Scientist: Which surface does this binder cover? It is a 93-residue minibinder against a bacterial VRR-NUC domain-containing protein.

Target: MAARWTLEDVRRIEARRIGRKLGLPEALPMPTEHEEQKALMDWWRWYAPACGLDERLLMAIPNAGKRSRATGRWFKAEGLRAGAPDLLLAVPRGRRHGLFVENKRRTGGRVSGEQEDMLALLAAQGYQVTVCRGWDEARATIQQYMEAES

Starting binder: MEETYYDVFEKTLDKILEISKEMKGKSREEKIEIIKKEGGGIFFMLAYQLKKSKKAIKEILYEVAEVIENNDGKIEEAKEFVNLLIELYEDKQ

Backbone model:
Amino acid sequence: MAARWTLEDVRRIEARRIGRKLGLPEALPMPTEHEEQKALMDWWRWYAPACGLDERLLMAIPNAGKRSRATGRWFKAEGLRAGAPDLLLAVPRGRRHGLFVENKRRTGGRVSGEQEDMLALLAAQGYQVTVCRGWDEARATIQQYMEAES
Amino acid sequence: MEETYYDVFEKTLDKILEISKEMKGKSREEKIEIIKKEGGGIFFMLAYQLKKSKKAIKEILYEVAEVIENNDGKIEEAKEFVNLLIELYEDKQ
């Protein structure tokens, strides 16, 4: 009779009330790339022990896109690879030797030809390769990878 | 596309609801294992998306649990989940 409120309506009303109480804007600032990676690593520090793993098994890979503070020519001579994925999870699961994650911006980022070539090369070597947008997608990918052998 | 507070609220609510349903009928030890594997993302999502203190994050978690128990799904385990999650998070500090 009086049920014009859906559960979605209730959620929206409560979210607004809670947000006002805590001084939260409706539009949230886009996380920086730095914040995205820190969030993922903080989550991994929590999650890895629950799987019996050392947190160091998720590693950031230096690549050309992240050398703005360094001379790229010298790093390439020492093995820096254009198109290398951002992250390696050095944990084998099933037939996969490990997981590489390329973490793009939540909007706008595209996979370059160098990245595509590198991802294909790594996949051919038996690694899972995944492109994610933001830390939460990367977290879900890692968690699914760790649980895929259930 | 820019993420809104409503998107974060709904993700938080949906995740708490999902885990609370999974916990239903489980022993305390089983609940703790579920939370260790499934619960950590909620804290870090709130911390990095909302940029609020731990106290404020705890308040959001309890408020969302209240919404679930009173309205959305009416799952009585929601506050139990939040209590256990907070306990586990603080123990790992």

Colleague: It covers the target's helical stretch from V10 to L22, the loop carrying L24 and L28, and a second helical face around D42, W43 and W46. All structures and binding effects here are computed, and only experiments could confirm them.

Scientist: Is the binder variant E2Q+Y5F+Q49F+Y89F predicted to bind more strongly than the starting design?

Colleague: No, they're equivalent. F5 loses tyrosine's hydrogen bond to the backbone of target A15 but still lies against G19 and L24. Q2 bonds to the backbone of target L28, F49 meets L28 and R106, and F89 meets W46. Gains and losses may cancel, and the starting design remains the current lead.

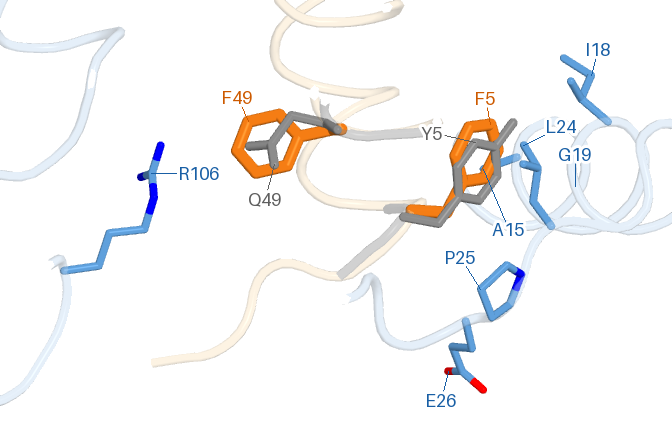
Y5F and Q49F with target residues including A15, L24 and R106; old side chains are gray, new ones orange and the target's blue. These views use one predicted model apiece and draw its polar contacts as dashes; a bond that most other predictions lack is treated as absent in the text.

Scientist: What does T4S+Y6W+G41I+K51Y do to the modelled strength of the complex?

Colleague: It weakens it greatly. W6 adds contact with target R11, and I41 presses against W135 and R139. But Y51 gives up the salt bridge to target E35, and binder Y48 loses its hydrogen bonds to K38 and D42. Those losses may matter, though no single swap can be blamed.

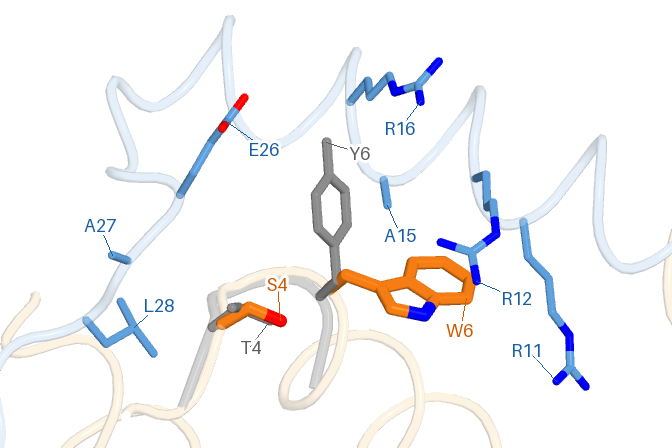
Y6W and T4S with target R11, R12, A15, E26 and L28.

Scientist: I'm tempted to drop Y6M+V8Y+F9Y+L85P. Would I miss a better binder?

Colleague: No, drop it; predicted binding falls sharply. The original residues touch target R12, A15, L28 and W46, among others, but the variant can't be placed reliably, so its contacts are unknown. Proline could disrupt the binder's fourth helix, or the tyrosines could crowd the interface.

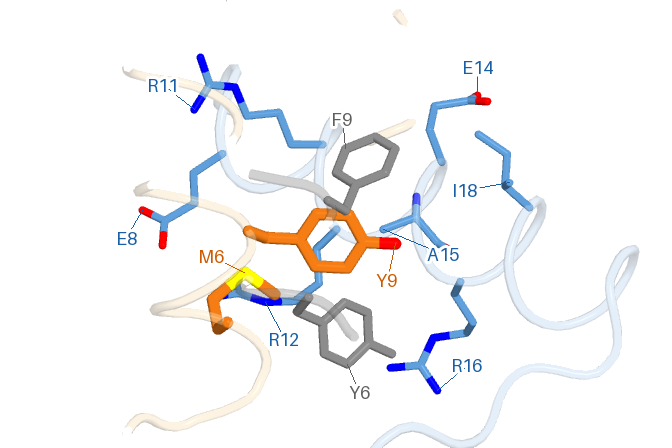
F9Y and Y6M laid onto the earlier design's pose, with target R11, R12, E14 and A15.

Scientist: Estimate whether D14F improves, impairs or maintains binding.

Colleague: It likely maintains it. The salt bridge to target R11 gives way to a ring resting against that arginine, apparently an even trade.

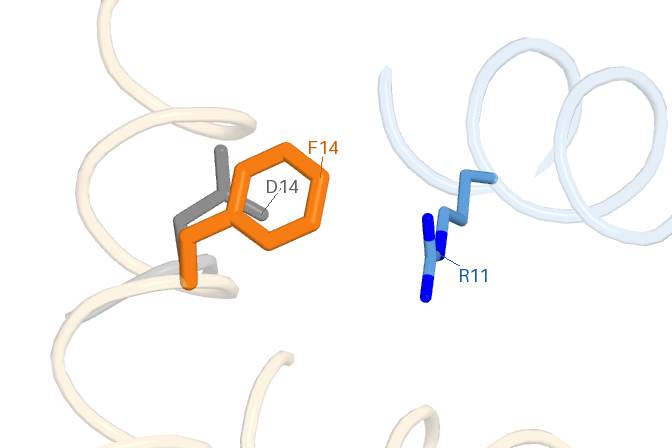
D14F with target R11.

Scientist: Quick question: does Y5D make the binder bind better?

Colleague: No, it's predicted to bind far worse, with no trustworthy placement. Binder Y5 nestles among target A15, G19, L24, E26 and L28. Aspartate probably fails to cover that largely nonpolar patch, and brings negative charge near E26.

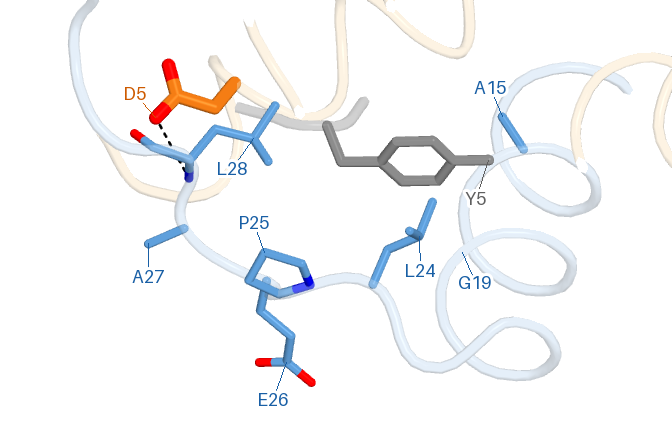
Y5D with target A15, G19, L24, E26 and L28.

Scientist: If E2Q+L17Q+I60V+D72N were built, would it beat the current lead?

Colleague: Probably not; they're predicted to be even. Q2 again bonds to the backbone of target L28, and Q17 bonds to R11. However, N72 loses the salt bridge to R11, and the shorter V60 only grazes L22.

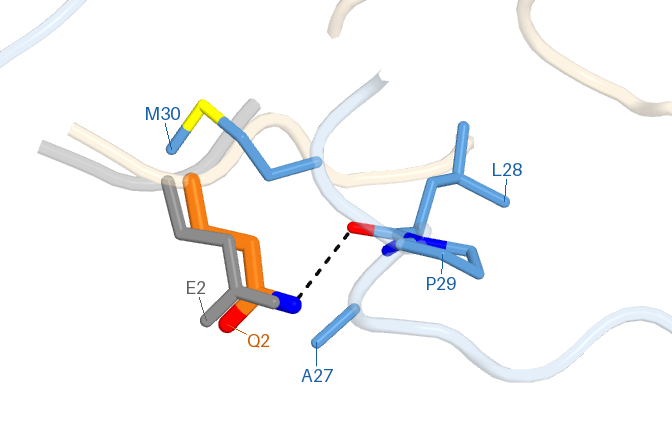
E2Q with target A27, L28, P29 and M30.

Scientist: Is Y5S+E10H+K37D+Y48W a stronger binder than the current lead?

Colleague: No, it's computed to be much weaker, and its position on the target is uncertain. E10H removes a negative charge near target E8, but the variant also replaces Y5, K37 beside target A50, and Y48 with its bonds to K38 and D42. Shrinking Y5 is a suspect, given Y5D, but isn't isolated here.

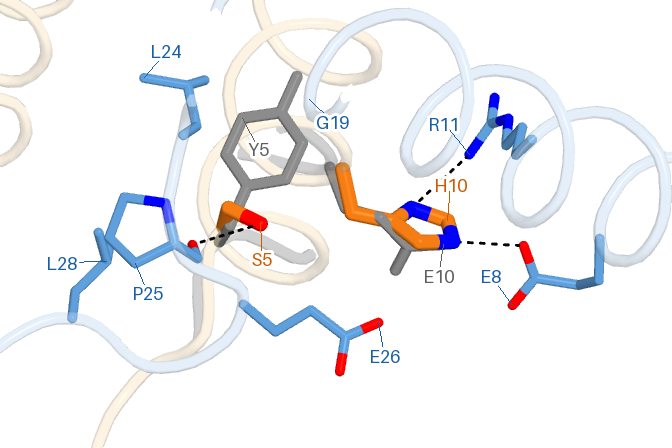
Y5S and E10H with target E8, R11, L24 and L28.

Scientist: What does E2K+L13A+E38K+E63K do to the complex's predicted strength?

Colleague: Nothing notable. Position 63 trades salt bridges with target R17 and K21 for one with E14, so this mixed patch seems to accept either charge. K38 removes a likely repulsion from target E147, and A13 still touches R11. None of the swaps so far is carried forward.

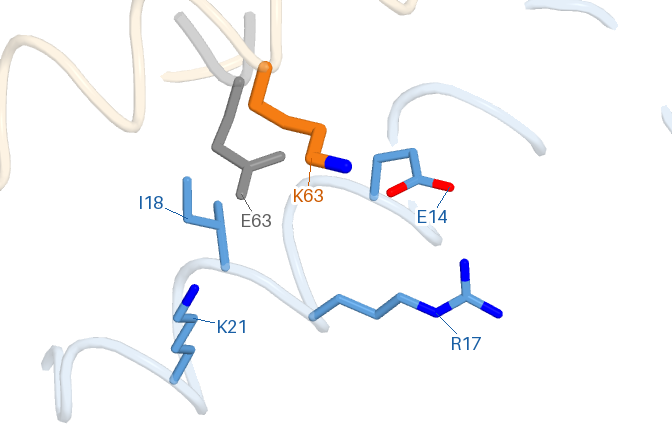
E63K with target E14, R17, I18 and K21.

Scientist: Would dropping E33N+F44V+Q49Y+Y89S mean missing a better binder?

Colleague: Yes, keep it; it's predicted to bind better and becomes the current lead. Where Q49 only brushed the target, Y49 lies against P31 and R106 and hydrogen-bonds to R106. The smaller V44 gives up target W46 and gains A39, still touching D42, W43 and W135. S89 meets W46, and N33 skims A50. A closer fit is plausible, but the four swaps share the credit.

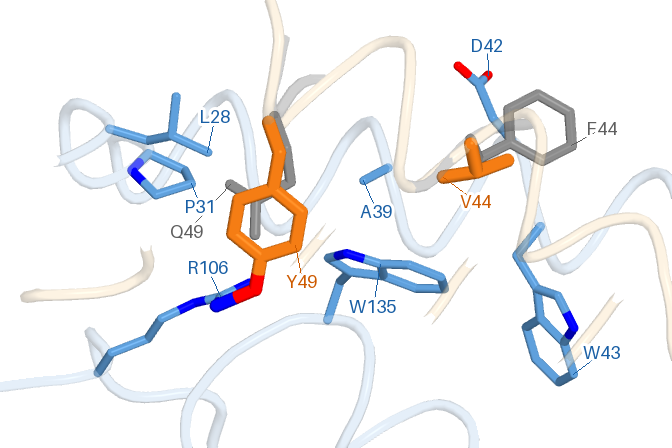
F44V and Q49Y with target P31, A39, D42, W43, R106 and W135.

Scientist: Does Y5L improve, impair or maintain binding?

Colleague: The prediction is that it maintains it, so the current lead stays. Leucine covers less of the target but keeps contact with L24 and the backbone hydrogen bond to E26. Taken with phenylalanine, this suggests that nonpolar bulk matters more here than tyrosine's hydroxyl.

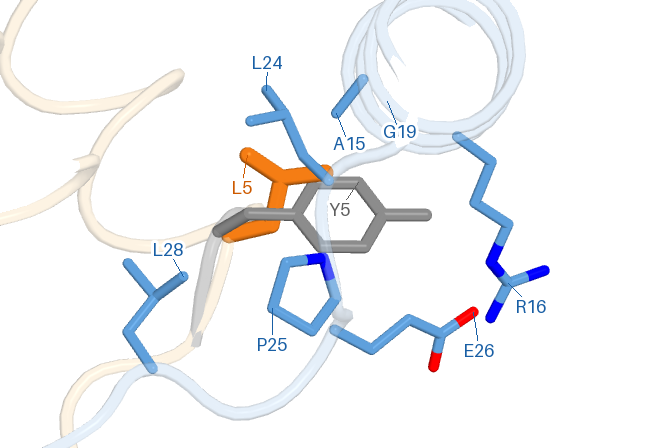
Y5L with target G19, L24, P25 and E26.

Scientist: Does M45Y make it bind better?

Colleague: No, modelled binding stays about the same. Methionine hardly reaches target W135 and tyrosine rests against it, but the added contact brings no clear benefit.

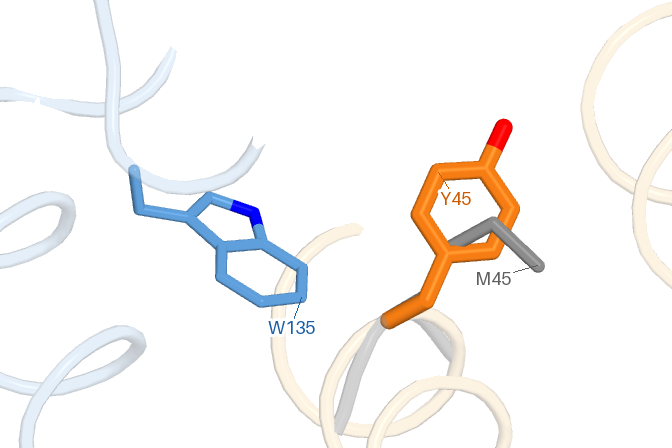
M45Y with target W135.

Scientist: Would a G40P variant beat the current lead?

Colleague: Probably not; it's predicted to fall short. Proline makes fuller contact with target W46 than glycine does, but binder L88 loses W46 and binder Y48 loses E35. Proline lacks the backbone NH used in helical hydrogen bonding, so it may distort the second helix.

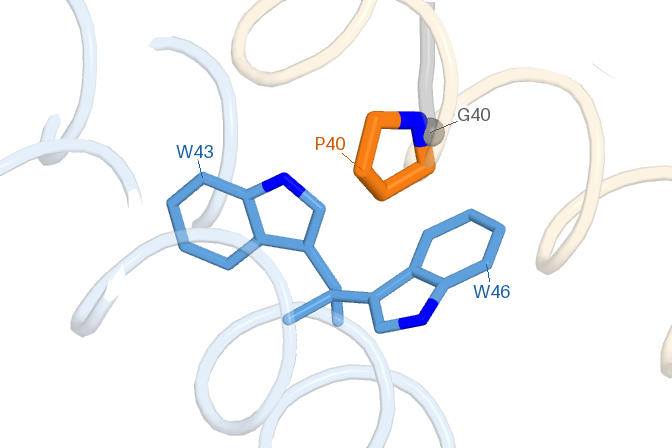
G40P with target W43 and W46.

Scientist: Is N71L expected to be stronger than the current lead?

Colleague: No, equivalent. Leucine keeps asparagine's contact with target V10 and adds L7. That suits these nonpolar neighbours, yet isn't enough to displace the current lead.

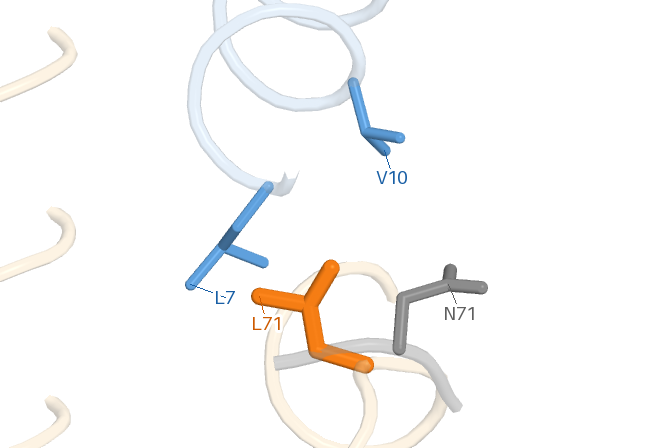
N71L with target L7 and V10.

Scientist: What does L13Y do to the strength of the complex?

Colleague: It strengthens it in the prediction, and this variant becomes the current lead. Both leucine and tyrosine lie against target R11, while binder F9 now loses R11 and E14. An aromatic ring may pair better with arginine's flat, charged end, though the contacts alone don't explain the gain.

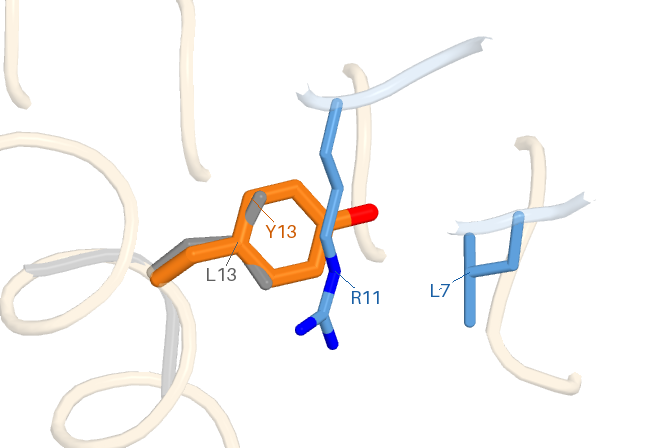
L13Y with target L7 and R11.

Scientist: If I drop V67N, do I miss a better binder?

Colleague: No, drop it; predicted binding declines. Asparagine still touches target E14, but binder E63 now sits close to that like charge. Valine may also cover the nonpolar stem of E14 better than a polar amide does.

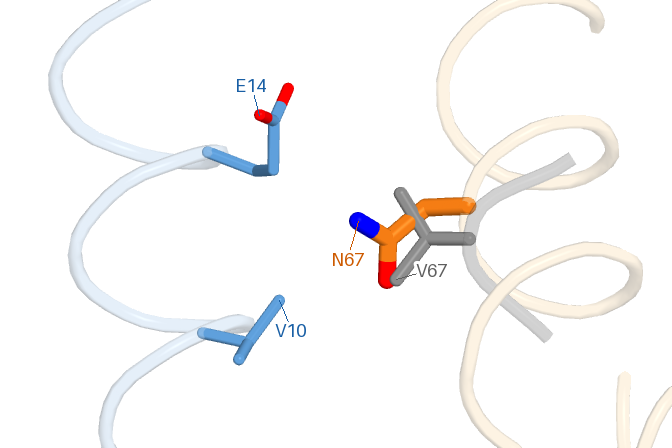
V67N with target V10 and E14.

Scientist: Which design comes out best overall?

Colleague: The one carrying L13Y+E33N+F44V+Q49Y+Y89S. It is predicted to bind better than the start, with a confidently modelled interface.

Final binder: MEETYYDVFEKTYDKILEISKEMKGKSREEKINIIKKEGGGIFVMLAYYLKKSKKAIKEILYEVAEVIENNDGKIEEAKEFVNLLIELSEDKQ

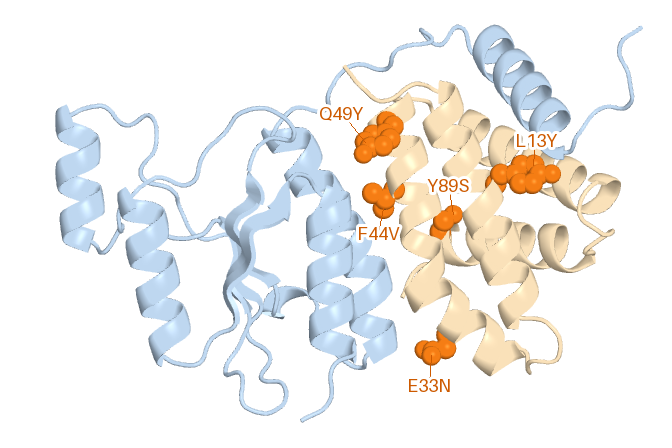
The whole final complex, target pale blue and binder pale orange, with side chains that differ from the start as orange spheres.

Scientist: So what does this target want from a binder?

Colleague: The predictions favor a sizeable nonpolar or aromatic residue at binder position 5, against target L24 and its loop, and tyrosine at 13 against R11. They favor valine over asparagine at 67, beside target E14. Binder V44 near W43 and Y49 against R106 belong to a favorable set, though neither is tested alone. Binder Y48 at D42 and K51 at E35 look worth keeping, on evidence from combined swaps only.

The salt bridges from binder 14 and 63 appear replaceable, and extra nonpolar contact at 45 or 71 adds little. The predictions argue against aspartate at 5 and proline at 40, and, less certainly, against serine at 5 and proline at 85.